Mutational analysis of a nanobody against an inhibitor I9 domain-containing protein

Target, an inhibitor I9 domain-containing protein from Wallemia mellicola (possibly a single domain of it): MNAEQHERYIVVFKDSASDAEIKNYAQEVESGGGKIVHHYNPDGIMKSFAGHIPQNVYTSLSAQSGQSPIDFIEKDKEMKIQ

Starting nanobody: QVQLQESGGGLVQAGGSLRLSCVASGRSSYVLLMVWFRQAPGKERKFVAAIILRRTKYAESVKGRFTISRDNAKNTVHLQMNSLKPEDTAVYYCHSEDLFIGEDYWGKGTQVTVSS

Predicted complex (target, then binder):
């Protein structure tokens, strides 16, 4: 399956997350067959990345979020222009 | 291909309030990160507040006075500005970035003037 065929997600990190931790999670996504599209942290405002995340990786990350530097994970397609 | 339109600026006395709005329109429904910046004459553009999904952030200078919120049904982001000070005088810009195509969008800005 092409990495870009997986669902699109935004992963937002707690303010306490280090750059190294964020990179490790991005690597986990890619190792699982996903693709990181963009890292967001303009001027330190919002630590996050966007990517195509395979279902099994999403499940693993979601199970961790309360015990990890991840604040939350949200599916991108939930927004609609009216 | 998102278009951003700010409104709600104006002249207000110190201690007053204004509510800015930024309406997103266009083909993309992926306005994920919304940021307010402001720029005083002759100064660099500075961060004010940001919202992504359930998470908000504020510049220290506005914390406790400004509140950013999103109305997803109307694709609108608001900045409620209370206890305004003369130093809040600036053009306020709405900014967004589509994370998946890497394109950023800017509104034309709305003037806020706080008189002493």
């Amino acid at each position: 399956m092409n990495a870009e065929q997986h669902e699109r997600y935004i992963v937002v990190f707690k303010d306490s997350a280090s750059d190294a931790e964020i990179k490790n999670y991005a690597q986990e996504v890619e190792s699982g067959g996903g693709k990181i599209v963009h890292h967001y942290n303009p001027d330190g405002i919002m630590k996050s990345f966007a990517g195509h995340i395979p279902q099994n990786v999403y499940t693993s990350l979601s199970a961790q979020s309360g015990q990890s530097p991840i604040d939350f994970i949200e599916k991108d397609k939930e927004m609609k222009i009216q | 291909q998102v278009q951003l339109q700010e409104s709600g600026g104006g002249l207000v006395q110190a201690g007053g309030s204004l509510r800015l709005s930024c309406v997103a329109s266009g083909r993309s429904s992926y306005v994920l990160l919304m940021v307010w910046f402001r720029q005083a004459p002759g100064k660099e553009r500075k961060f004010v507040a940001a919202i992504i999904l359930r998470r908000t952030k504020y510049a220290e200078s506005v914390k406790g006075r400004f509140t950013i919120s999103r109305d997803n049904a109307k694709n609108t982001v608001h900045l409620q500005m209370n206890s305004l000070k003369p130093e809040d005088t600036a053009v306020y810009y709405c900014h967004s970035e589509d994370l998946f195509i890497g394109e950023d969008y800017w509104g034309k800005g709305t003037q806020v003037t706080v008189s002493s």

Residues are numbered sequentially along each chain, not by an antibody scheme. The site is a face of target strands bearing I10, V12, H38, Y40, A50 and F72, with I45 and M46 in an adjoining loop and the acidic D15, D71, E74 and D76 around it. All structures and binding effects are computed, and none is measured. Each variant mutates the current lead, initially the starting nanobody, and is compared with it.

The first variant combines G26H and L32M in CDR1 with F100W in CDR3. G26 grazes target I81, L32 contacts target I10 and D76, and F100 lies against target R8, V37, A50, G51 and D76. The predicted effect is neutral. H26 and M32 find no stable partner and W100 keeps only target R8, although binder V31 and K57 gain contacts that may compensate.

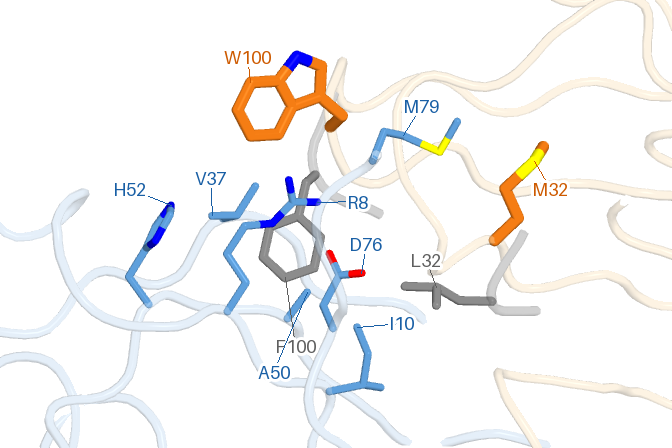
F100W and L32M near target R8, I10, A50 and D76, with old side chains gray, new ones orange and target residues blue. In every panel, a dashed line is a polar contact in that particular model; the text goes by what most predictions agree on, which may be fewer bonds.

K57P replaces a CDR2 lysine that pairs with target D15 and touches I45 and M46, while E97L replaces a CDR3 glutamate that hydrogen-bonds to target H38 and rests on Y40. The calculation shows no preference. P57 retains target I45 and L97 retains Y40, suggesting that the lost polar interactions are dispensable here.

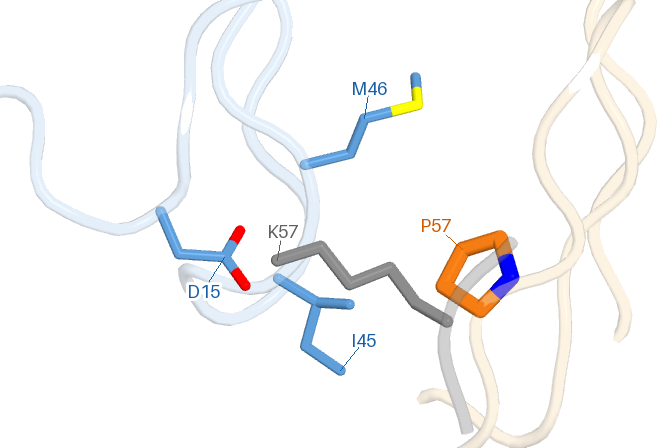
K57P with target D15, I45 and M46.

L32K and L99N put polar groups in place of two leucines, L32 against target I10 and D76, and L99 against target I10, Y40 and A50. Predicted binding is about unchanged. The pose shifts, and N99 only brushes target H38 and Y40. K32 forms a salt bridge with target D76, which may offset the lost packing.

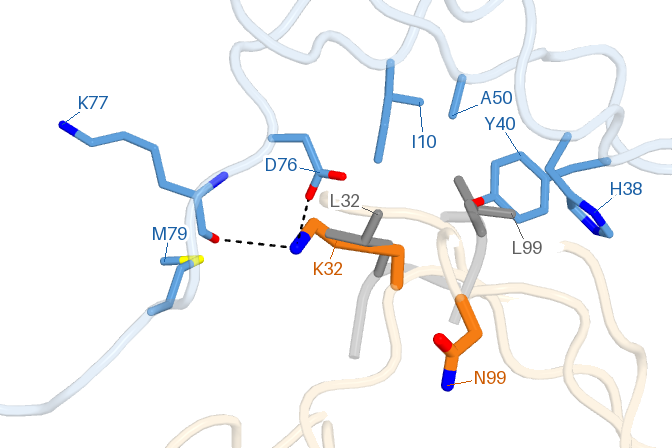
L99N and L32K near target I10, H38, Y40, A50 and D76.

G26R adds a long side chain near target I81, and L99V shortens the leucine over target I10, Y40 and A50. The pair is neither favored nor disfavored. R26 reaches target I81, while V99 gives up I10 and A50, keeps Y40 and hydrogen-bonds through its backbone to H38. Gains and losses appear to balance.

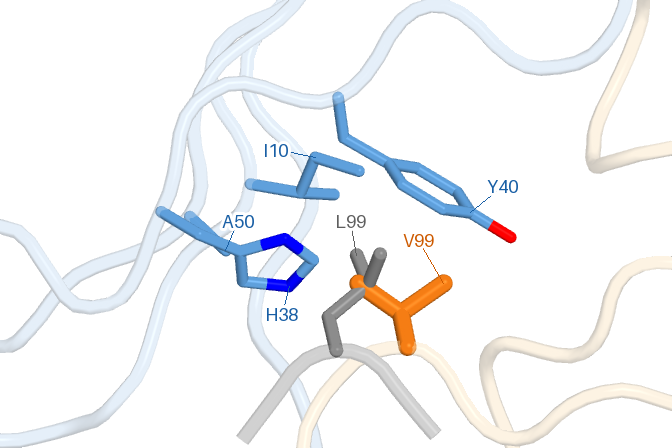
L99V with target I10, H38, Y40 and A50.

S29I and V31A alter CDR1, where S29 skims target M79 and K80 and V31 has no persistent contact. The predicted effect is negligible. A31 touches target D76 and I29 has no steady partner, consistent with a peripheral role for both.

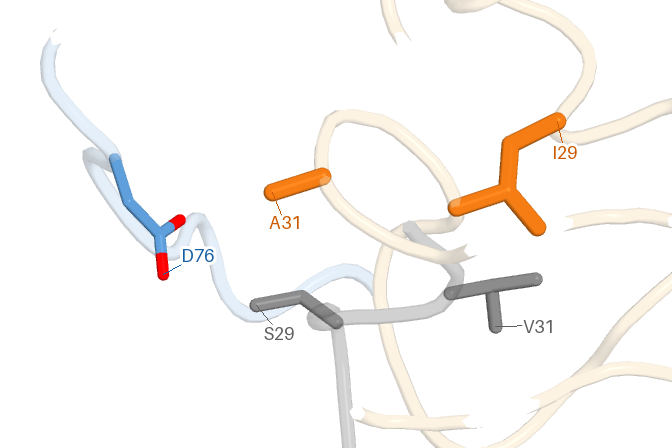
S29I and V31A near target D76, with the old binder superposed on the new pose.

G26R, S28H and Y30Q also lie in CDR1. G26 and S28 are marginally in contact with target I81, and Y30 leans on target K77. Again the calculation registers no real change. R26 and H28 make no lasting contact, and Q30 still meets target K77, so that contact does not seem to need an aromatic ring.

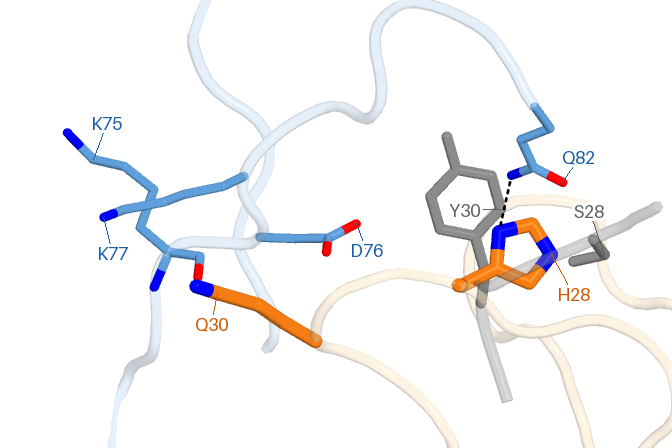
Y30Q and S28H near target K75, D76, K77 and Q82, with the old binder superposed on the new pose.

S28Q, L33Q and L99V replace the serine near target I81, the leucine on target Y40, and the leucine spanning target I10, Y40 and A50. Their combined predicted effect is neutral, leaving the starting nanobody as the current lead. Q28 pairs backbone to backbone with target M79, Q33 adds a hydrogen bond to Y40, and V99 covers H38 and Y40. The new polar contacts may simply make up for the shorter reach of valine.

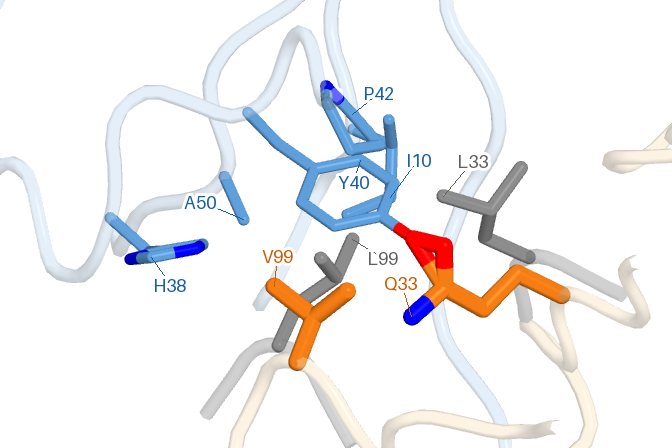
L99V and L33Q with target I10, H38, Y40 and A50.

R27L, E97Q and F100Y come next. R27 is at the edge of target I81, E97 engages target H38 and Y40, and F100 occupies the patch from target R8 to A50 and D76. The variant is predicted to bind about as well as the lead. L27 has no stable contact, Q97 preserves the hydrogen bond to target H38, and Y100, like tryptophan earlier, retains only R8. The contacts do not clearly explain why this loss is tolerated.

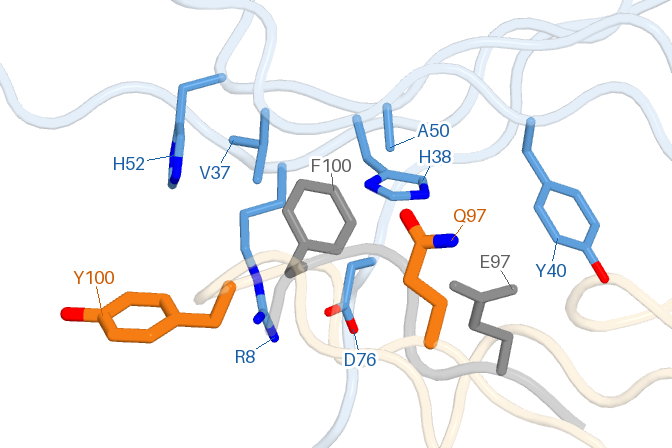
F100Y and E97Q near target R8, V37, H38, Y40 and A50.

Y30R replaces the tyrosine on target K77, and R55K replaces a CDR2 arginine that pairs with target D71 and lies on F72. This variant is favored by the calculation and becomes the current lead. R30 forms a salt bridge with target E74 and hydrogen bonds along K75 to K77. K55 bridges to both target D15 and D71, bonds to the F13 backbone and lays its aliphatic chain against V12, M46 and F72. Both residues plausibly suit the acidic rim, but their contributions cannot be separated.

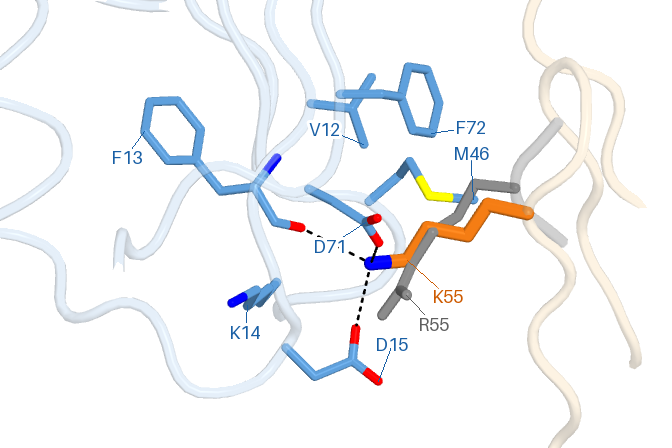
R55K with target V12, F13, D15, M46, D71 and F72.

L33V, I52L and L99M exchange one hydrophobic side chain for another. In the current lead, L33 contacts target Y40 and M46, I52 contacts V12 and M46, and L99 contacts I10 and Y40. The predicted effect is positive, and all three are carried forward. V33 keeps target Y40, L52 keeps its predecessor's partners, and M99 extends across H38, Y40, S48, F49 and A50. Binder R54 gains a salt bridge with target E74, while CDR1 releases target M79 to I81. Flexible methionine may fit the strand surface better, though it is not tested alone.

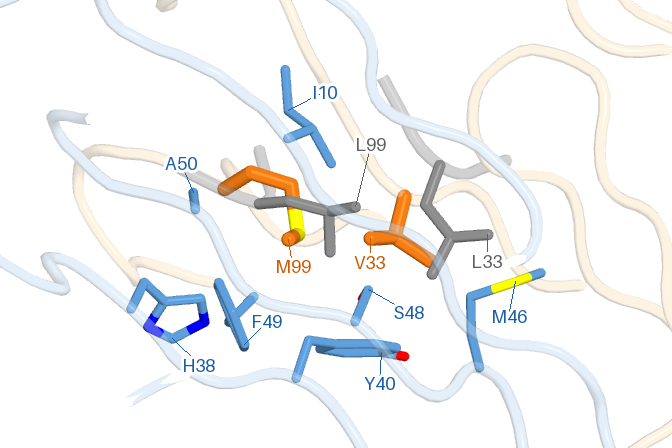
L99M and L33V with target I10, H38, Y40, M46, S48, F49 and A50.

S29I and M34V change two CDR1 residues that have no steady target contact in this lead. The calculation favors the pair, which is retained. Neither new residue engages the target, but binder V33 now reaches target M46, and binder L52 and M99 reach I10. An indirect effect on loop positioning is possible. S29I was also part of an earlier neutral variant, but the different background prevents crediting M34V alone.

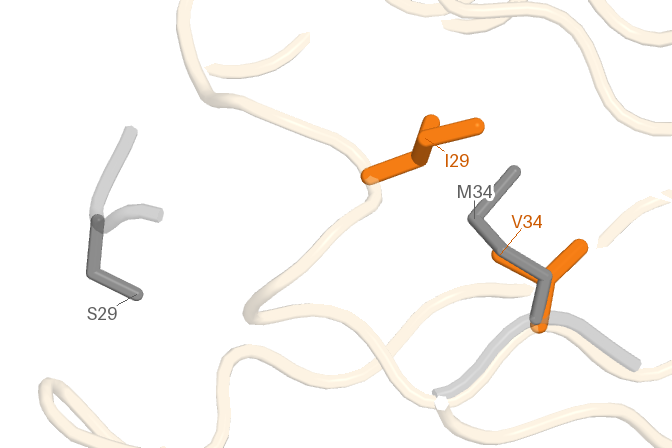
S29I and M34V, with the old binder superposed on the new pose and no target residue close enough to draw.

V33F enlarges the valine on target Y40 and M46, and K55V replaces the lysine that pairs with target D15 and D71. The predicted effect is strongly negative, and the lead is kept. F33 holds only target M46. V55 still touches M46 and F72 but loses V12 and both salt bridges. Leaving the aspartates without this partner is a likely cost, and the bulk of F33 may add to it.

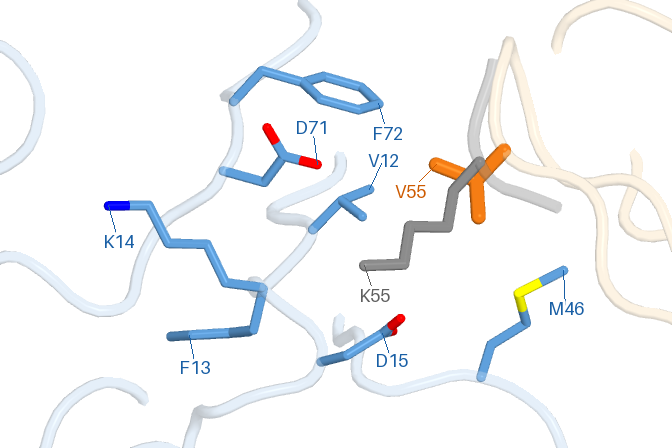
K55V with target V12, D15, M46, D71 and F72.

A50D and L53F lie in CDR2, where binder A50 lightly touches target I45 and M46, and L53 sits on target I10, F72 and E74. The calculation strongly disfavors them. F53 keeps the same partners, D50 presses on target I45, and binder V33, L52 and K57 each lose a contact. A carboxylate against a hydrophobic loop, crowding by the ring, or both could be responsible.

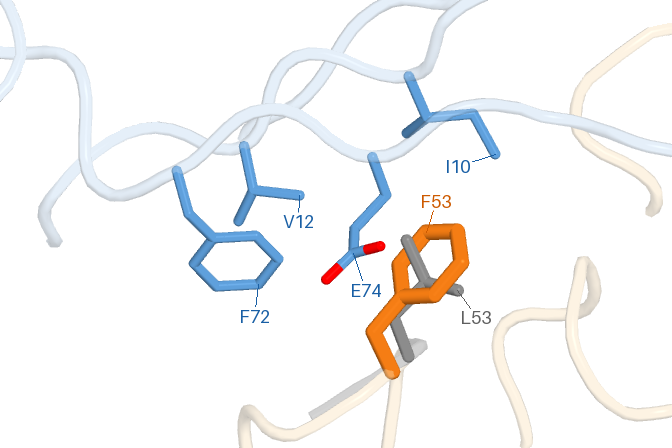
L53F with target I10, V12, F72 and E74.

L53D and R54M replace the leucine on target I10, F72 and E74 and the arginine that lies on F72 and pairs with E74. This variant is also heavily disfavored. The model cannot place it reliably, so no new contacts can be assigned. The mutations plausibly bring a negative charge to a hydrophobic patch beside target E74 while removing that glutamate's positive partner.

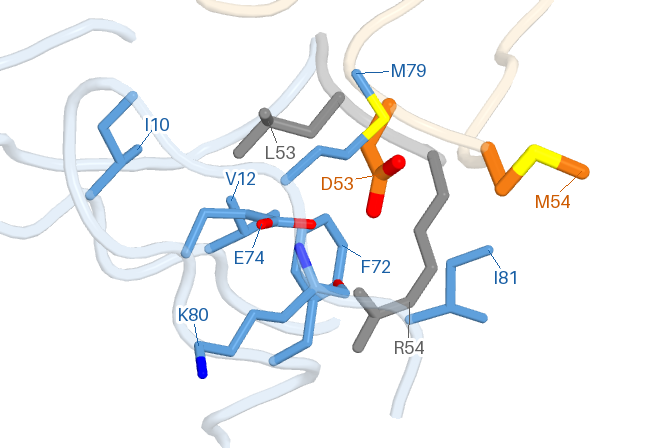
L53D and R54M near target I10, V12, F72 and E74.

A50S and G102S add hydroxyls where the binder only just meets the target, at I45 and M46 and at H38, respectively. The predicted effect is neutral, so neither is adopted. S50 hydrogen-bonds to the target I45 backbone and S102 to target H38. These bonds may do little more than replace bonds to water.

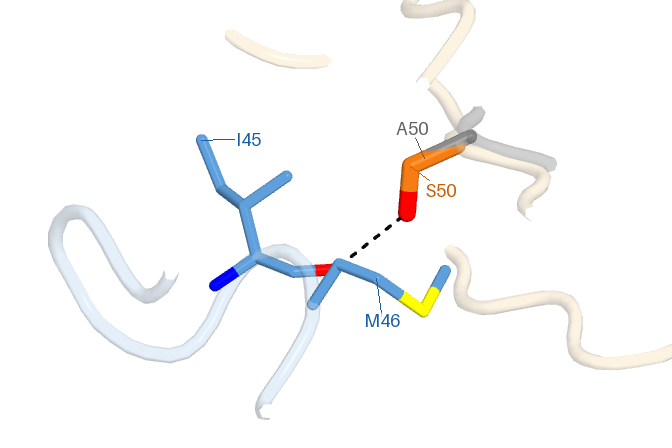
A50S with target I45 and M46.

L52V shortens the leucine on target I10, V12 and M46, and K55F replaces the lysine between target D15 and D71. The calculation disfavors the pair by a wide margin. V52 loses target V12. F55 maintains contact with V12, M46 and F72 but cannot form salt bridges. Together with the K55V variant, this suggests that position 55 needs its charge, although both results include a second mutation.

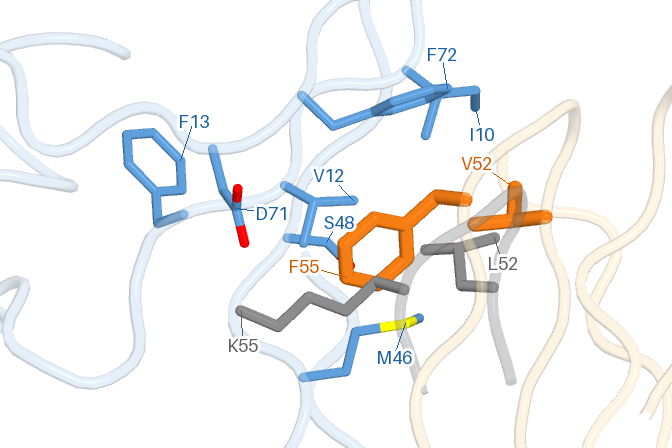
K55F and L52V with target I10, V12, M46, D71 and F72.

The best design carries S29I, Y30R, L33V, M34V, I52L, R55K and L99M. It has a confidently modelled interface and is predicted to bind far better than the starting nanobody.

Final sequence: QVQLQESGGGLVQAGGSLRLSCVASGRSIRVLVVVWFRQAPGKERKFVAAILLRKTKYAESVKGRFTISRDNAKNTVHLQMNSLKPEDTAVYYCHSEDMFIGEDYWGKGTQVTVSS

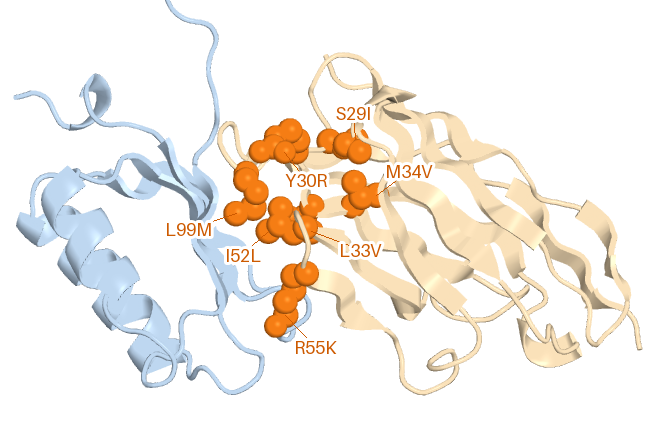
The final complex, with the target pale blue, the binder pale orange and side chains that differ from the start as orange spheres.

The predictions favor a binder that covers this target's hydrophobic center with aliphatic side chains and meets its acidic rim with positive charges. CDR2 carries much of the interface: L52 and L53 cover target I10, V12, M46 and F72, K55 pairs with target D15 and D71, R54 with E74, and K57 with D15. Binder V33 and M99 pack around target Y40, with M99 extending to I10 and A50, and binder F100 lies over target R8 to I10. Positions 57, 97 and 100 tolerate the substitutions tried in the starting design, as does much of CDR1, and R30 keeps no steady contact in the final model.

The calculation disfavors variants with a hydrophobic residue at binder position 55 or an aspartate at 50 or 53. Their accompanying changes, namely phenylalanine at 33 or 53, valine at 52 and methionine at 54, are also best avoided on these predictions, since no variant separates their effects.